Client: The target is a 4Fe-4S ferredoxin-type domain-containing protein.

Target sequence: MMTIPVVEQKLCTGCGECVEVCEANAIRIVGEKARIDYNRCYNSNGSNCRACVDVCPRGAIRLVD

Starting antibody Fv: VH: EVQLVESGGALVQPGRSLRLSCAASGFTFSSHPMHWVRQAPGKGLEWVSGISGSGRKTGYADSVKGRFTISRDNAKNSLYLQVNSLRAEDTALYYCVKEGPGSPGNGGGFGTLYYWGQGTLVTVSS VL: DIVMTQFPLSLPVTPGEPASISCRSSQSVVFGGEDTLLDWYLQKPGQSPQLLIYLVSKRASGVPDRFSGSGSGTDFTLKISRVEAEDVGVYYCMQHYDPATFGQGTRLEIK

Backbone model:
Amino acid sequence: MMTIPVVEQKLCTGCGECVEVCEANAIRIVGEKARIDYNRCYNSNGSNCRACVDVCPRGAIRLVD
Amino acid sequence: EVQLVESGGALVQPGRSLRLSCAASGFTFSSHPMHWVRQAPGKGLEWVSGISGSGRKTGYADSVKGRFTISRDNAKNSLYLQVNSLRAEDTALYYCVKEGPGSPGNGGGFGTLYYWGQGTLVTVSS
Amino acid sequence: DIVMTQFPLSLPVTPGEPASISCRSSQSVVFGGEDTLLDWYLQKPGQSPQLLIYLVSKRASGVPDRFSGSGSGTDFTLKISRVEAEDVGVYYCMQHYDPATFGQGTRLEIK
């Protein structure tokens, strides 16, 4: 069972910290909110990356099964 | 008001180097990815390089990899492009470009190219 | 690299008439299954490029509503409902799903 990052849109301010830390280039800011491309995200292939979760100053990104 | 002013373009011989600069004002420079886009005389647009707000991520077009280096000095609100081993094909007007406020990318070639400077001309000729 | 192909390359138009410019990408430019990373730029004679349309159909600030964008997947269209003299210039599509690439440009001229 893989664990993927999910953005809680209500909490996201569009600050872009997650965009900069994502080595997979899987995150963009669209409409002032973070969006994740799961085709690019390393966790979609079973990795355990937490970079975007850890950097978010609002706690807006969480790992979900 | 966003202002981007490029400088450093010149007429040079093949194999020489130049350092292009872009002075930025009217926004929090360190929060925004920046890009260089070039246009050969009478030709279309070509993205050259991009850099993240912190400078930690960079990207390059294949045509310039290994020869060009993008950098920024956030204390001076300045973007740079070191252009080495210049070829005739590098002759172009070089634009400094800021991404838009509502759709930032990571600077590696991703993002909407919202604000453009006037360009600085590099001519490479024997 | 994703190749962007524009058609036509030259577009003579009578003032007051509509114009349509096509752009095709060599692969999908849809990010996350939702956002299509396709923008349009205009370069007026002697000027730097300016953003017209972003994310396929959203007009940039100050762009008149006679400009509209549409499309999906790999096929995109910029339309001008009634061409004015100030619309003369070269129009470029650009994708930024991967490192940015532009179409070859479409030169719009008044005939």

Consultant: All structures and binding outcomes here are predictions, with no measured affinities behind them.

Client: Numbering each chain sequentially, what does VH S103V do?

Consultant: It is predicted to impair binding. In CDR-H3, VH Ser103 hydrogen-bonds to the backbone of target Ile29. Valine has no hydroxyl and makes no lasting contact, and nearby VH Pro104 and Asn106 lose contacts too.

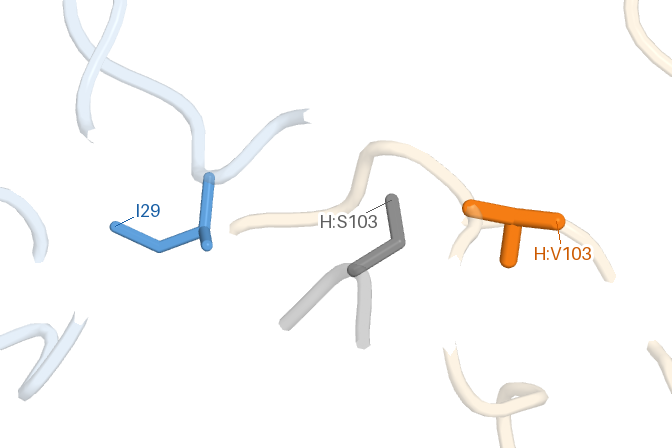
VH S103V beside target Ile29, with the old side chain gray, the new one orange and the target blue. Only one of the repeated predictions is pictured each time, with dashes for its possible hydrogen bonds; the text follows the consensus of the predictions, so the two can differ.

Client: And VH P104R, next door?

Consultant: This mutant comes out ahead in the prediction and becomes the parent sequence. Proline only rested against target Ile29. Arginine keeps that packing, adds a main-chain hydrogen bond to it, and reaches the target's Gly14 backbone and Glu32 carboxylate. Its length, charge and free backbone NH probably all help.

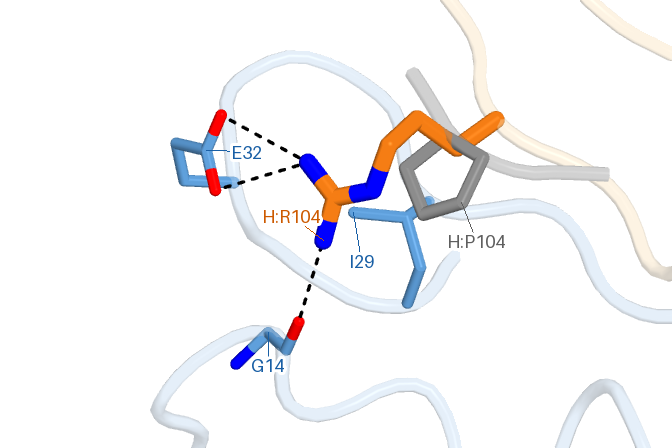
VH P104R with target Gly14, Ile29 and Glu32.

Client: What about VH H32Y with VH R104G?

Consultant: The pair is predicted to be damaging. Glycine gives up all the arginine's contacts, the likelier cause, since neither residue at VH 32 in CDR-H1 engages the target steadily.

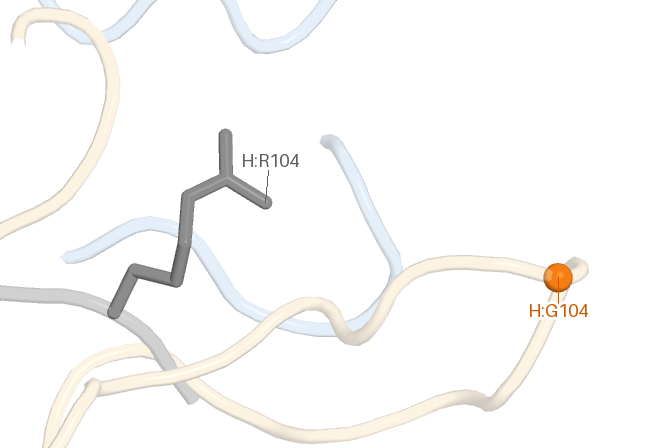
VH R104G, with the old binder laid onto the new pose and no target residue near enough to draw.

Client: VH R104N with VL Y97Q?

Consultant: That comes out behind in the prediction, and the pose shifts. Asparagine replaces none of the arginine's contacts. In CDR-L3, VL Tyr97 lay against target Arg40 and bonded through its backbone to target Arg28 and Arg40; glutamine only grazes them. Either loss could matter.

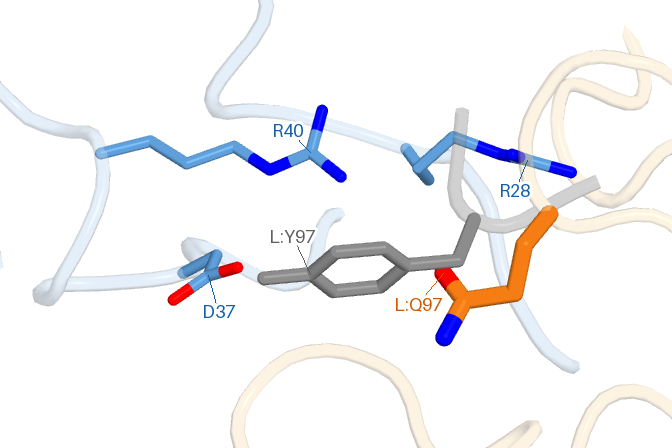
VL Y97Q with target Arg28, Asp37 and Arg40.

Client: In CDR-H2, how do VH S52K and K57V fare?

Consultant: They are predicted to impair binding severely. Valine drops the hydrogen bonds from VH Lys57 to the backbone of target Glu20 and Cys22. The new lysine reaches target Val19, Cys22 and Asn25, but the pose moves and VH 52, 54 and 56 all lose their polar links to target Glu20.

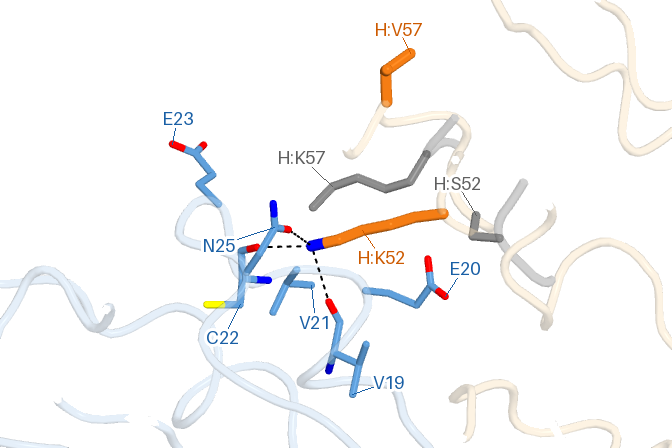
VH S52K and K57V with target Val19, Glu20, Cys22 and Asn25.

Client: And VH S52R with K57Y?

Consultant: This mutant falls far behind in the prediction. Arginine lies against target Glu20 without the serine's hydrogen bond, and tyrosine finds no stable partner. The site may need a small donor at VH 52, a long basic one at VH 57, or both.

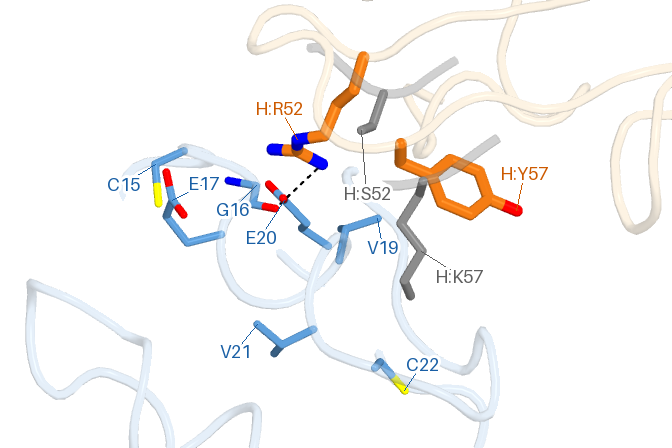
VH S52R and K57Y with target Val19, Glu20 and Cys22.

Client: What does VH R104G do alone?

Consultant: It is predicted to be damaging. The main-chain bond to target Ile29 survives, but the packing, the bond to target Gly14 and the salt bridge to target Glu32 disappear. That suggests the arginine side chain itself matters.

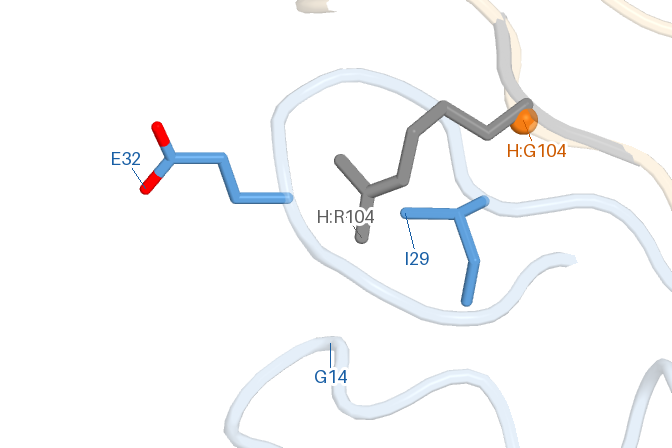
VH R104G with target Gly14, Ile29 and Glu32.

Client: VH G102Q together with VL F31I?

Consultant: Together they are predicted to impair binding. The glutamine gains a main-chain bond to target Gly31. In CDR-L1, however, VL Phe31 covered target Ala26, Ile27, Arg28, Arg35, Ile36 and Asp37, while isoleucine reaches only the charged ones. Lost coverage may outweigh the new bond.

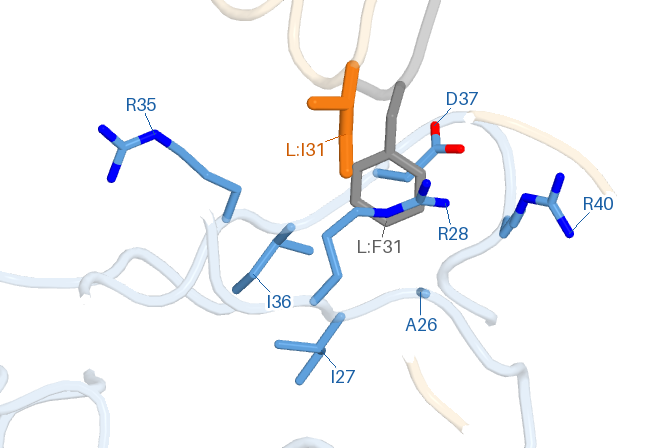
VL F31I with target Ala26, Ile27, Arg28, Arg35, Ile36 and Asp37.

Client: How about VH S52T with R56N?

Consultant: The mutant comes out behind in the prediction. Both substitutions affect target Glu20: threonine touches it without the serine's hydrogen bond, and short, neutral asparagine cannot replace the arginine's salt bridge.

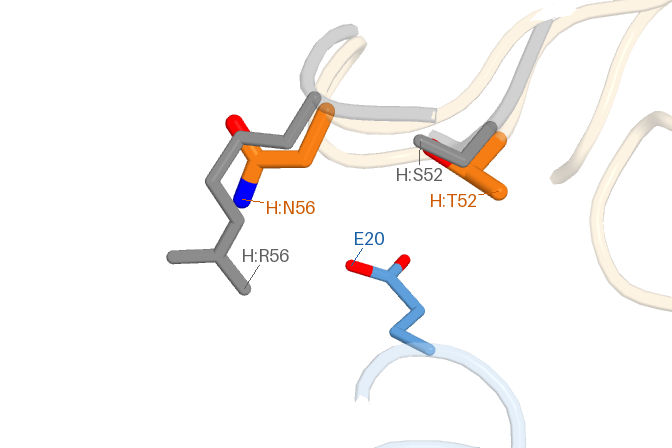
VH S52T and R56N with target Glu20.

Client: VL F31V with L55W?

Consultant: These are predicted to be very damaging, though no reliable pose emerges to show why. Valine may cover too little of the phenylalanine's patch, or tryptophan may crowd CDR-L2, where leucine just brushed target Val30.

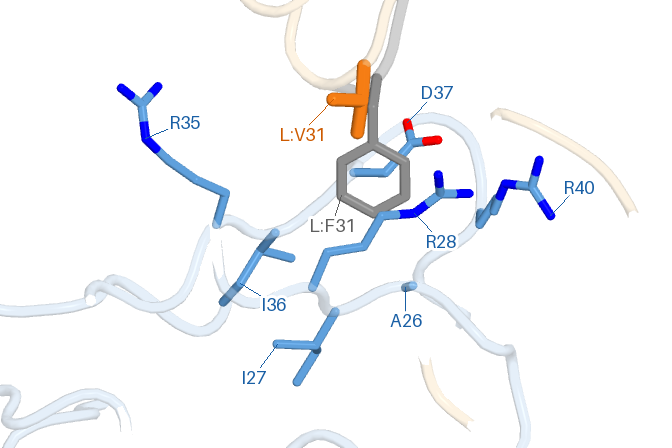
VL F31V with target Ala26, Ile27, Arg28, Arg35 and Asp37.

Client: What happens with VL Y97W?

Consultant: It is predicted to impair binding. Tryptophan keeps the backbone bond to target Arg28 but loses both the bond and the packing with target Arg40. The larger ring seems to fit less well than tyrosine's.

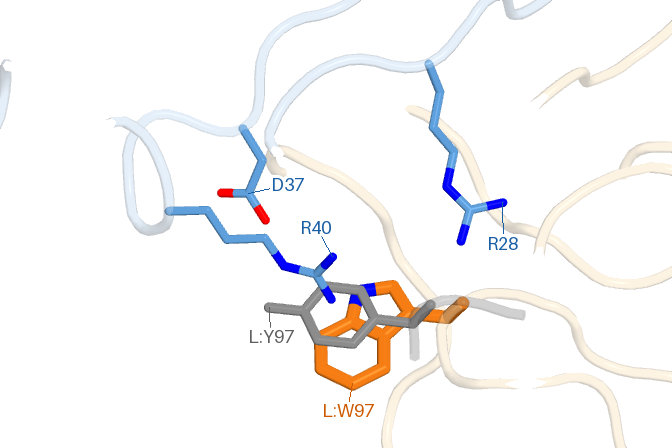
VL Y97W with target Arg28, Asp37 and Arg40.

Client: And VH G105W?

Consultant: It lands well behind in the prediction. Glycine sat lightly by target Val19 and Arg28, and tryptophan adds no real packing. VH Arg104 loses its bond to target Gly14 and VH Asn106 leaves target Val19, so the bulk probably distorts CDR-H3.

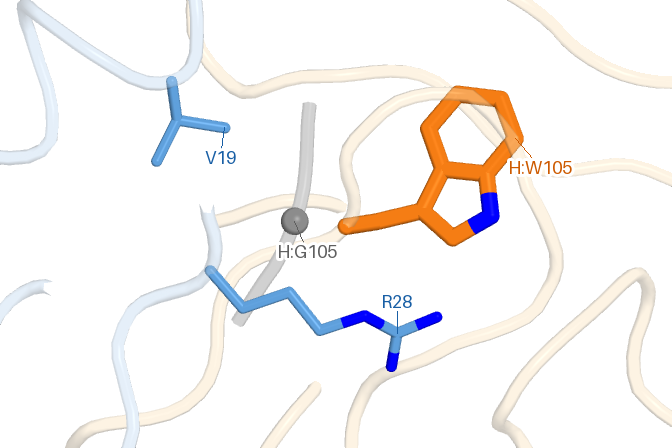
VH G105W with target Val19 and Arg28.

Client: What of VH G53K with K57R?

Consultant: The pair is predicted to improve binding, and both substitutions enter the parent sequence. Where glycine made no steady contact, lysine forms a salt bridge with target Glu17 and bonds to the target's Cys15 backbone. Arginine keeps the bonds to the target's Glu20 and Cys22 backbone, packs against that glutamate and reaches target Asn25. Both suit this acidic patch, though their shares are unclear.

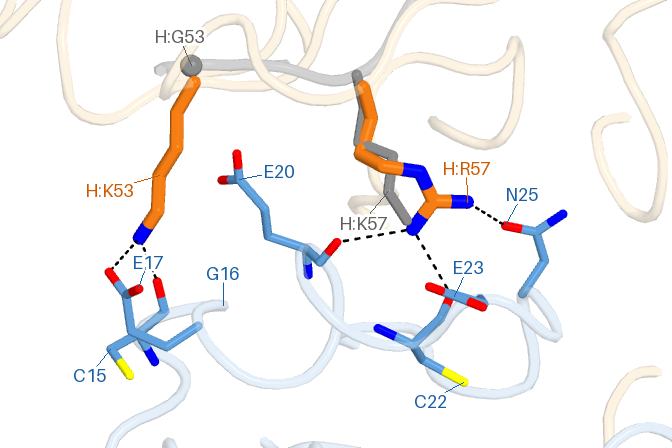
VH G53K and K57R with target Cys15, Glu17, Glu20, Cys22 and Asn25.

Client: What if that charge is reversed with VH K53E?

Consultant: Reversal is predicted to be damaging. The links to target Cys15 and Glu17 vanish, and the new carboxylate sits near target Glu20, which likely repels it. VH Arg104 also loses its salt bridge.

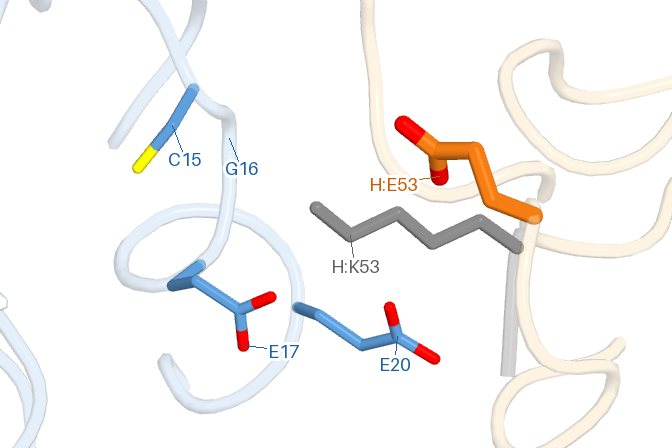
VH K53E with target Cys15, Glu17 and Glu20.

Client: VL F31K with G32D?

Consultant: They are predicted to impair binding sharply, and the pose is too uncertain to read contacts from. Plausibly, lysine replaces the ring with positive charge near target Arg28 and Arg35, while aspartate brings negative charge near target Asp37.

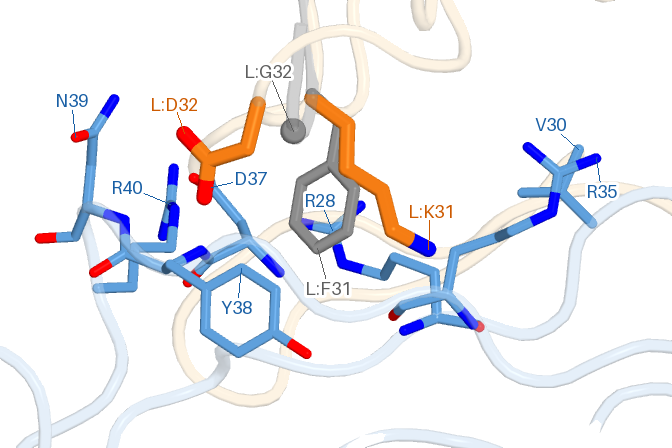
VL F31K and G32D laid onto the earlier pose, with target Arg28, Arg35 and Asp37.

Client: And VH S103V with VL L37M?

Consultant: This combination is predicted to be advantageous and becomes the parent sequence. By this stage the serine only skims the target, so valine has no hydrogen bond to forfeit, and it packs against target Arg28 and Val30. Methionine in CDR-L1 touches both lightly, where leucine grazed only the arginine. Valine's earlier setback suggests that context matters, whether the methionine or the intervening substitutions.

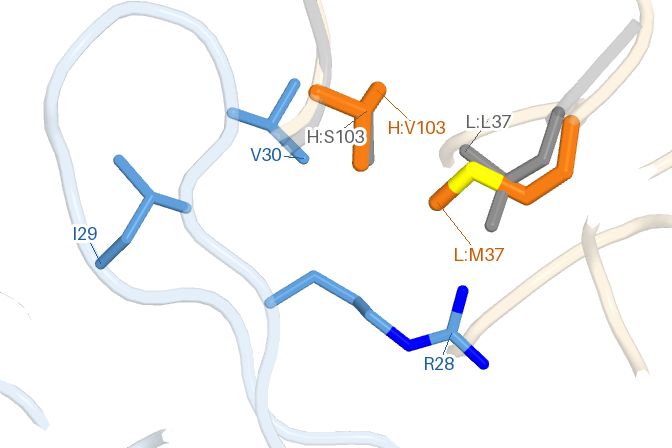
VH S103V and VL L37M with target Arg28, Ile29 and Val30.

Client: VH R104P with F110Y?

Consultant: That comes out far behind in the prediction. Proline loses every contact of the arginine, and VH Val103 loses its packing too. VH Phe110 lay against target Asn25 and Arg28, whereas tyrosine only brushes the latter. Both substitutions may contribute.

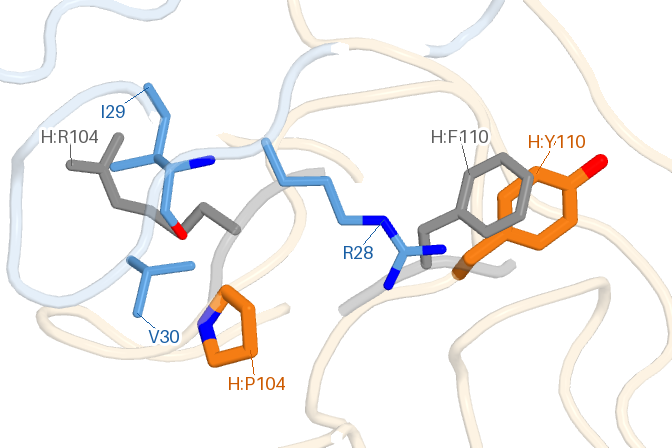
VH R104P and F110Y, with the old binder laid onto the new pose, beside target Arg28, Ile29 and Val30.

Client: And VH R104K with G105T?

Consultant: The mutant is predicted to impair binding. Lysine holds on to target Ile29 but misses target Gly14 and Glu32, so charge alone may not replace arginine's branched hydrogen-bonding tip. Threonine gains packing on target Arg28, while VH Asn106 leaves target Val19.

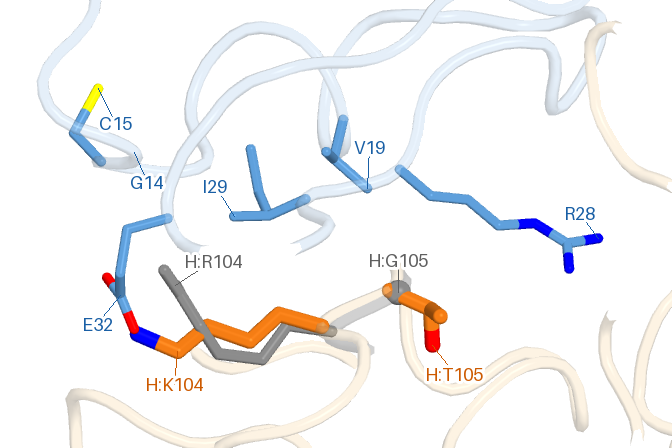
VH R104K and G105T with target Gly14, Val19, Arg28, Ile29 and Glu32.

Client: Which design is best overall?

Consultant: The one carrying VH G53K, K57R, S103V and P104R with VL L37M. It comes out far ahead of the start in the prediction, with a confidently modelled interface.

Final sequence: VH: EVQLVESGGALVQPGRSLRLSCAASGFTFSSHPMHWVRQAPGKGLEWVSGISKSGRRTGYADSVKGRFTISRDNAKNSLYLQVNSLRAEDTALYYCVKEGPGVRGNGGGFGTLYYWGQGTLVTVSS VL: DIVMTQFPLSLPVTPGEPASISCRSSQSVVFGGEDTMLDWYLQKPGQSPQLLIYLVSKRASGVPDRFSGSGSGTDFTLKISRVEAEDVGVYYCMQHYDPATFGQGTRLEIK

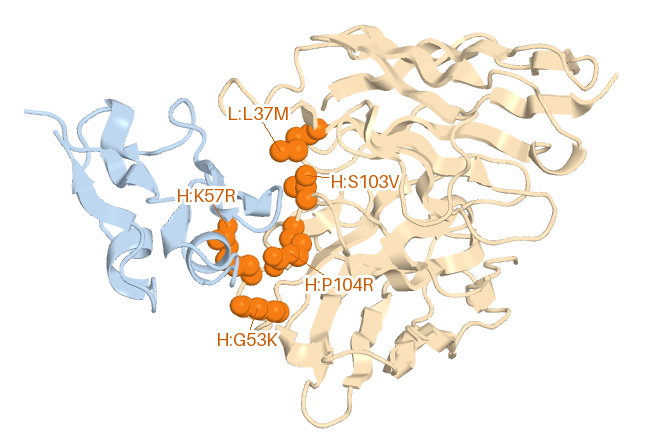
The final complex, with the target pale blue, the binder pale orange and side chains that differ from the start as orange spheres.

Client: So what does this target want from a binder?

Consultant: The predictions favor basic side chains and small hydrogen-bond donors against its acidic helix: VH Lys53 for target Glu17, and VH Ser52, Ser54, Arg56 and Arg57 around target Glu20. In CDR-H3 they favor VH Arg104, spanning target Gly14, Ile29 and Glu32, with flexible VH Gly105 beside it. VH Val103 suits the final context, which includes VL Met37.

Around the target's arginines, they favor keeping the rings of VH Phe110, VL Phe31 and VL Tyr97. VL Glu34 and Asp35 pair with target Arg35, and VL Asp98 with target Arg40, though those acids were never varied.

They disfavor an acid at VH 53, tryptophan at VH 105 or VL 97, and giving up VH Arg104. Enlarging VH Ser52, removing the charge at VH 56 or 57, and replacing VL Phe31 also look risky, although those changes only ever came in pairs.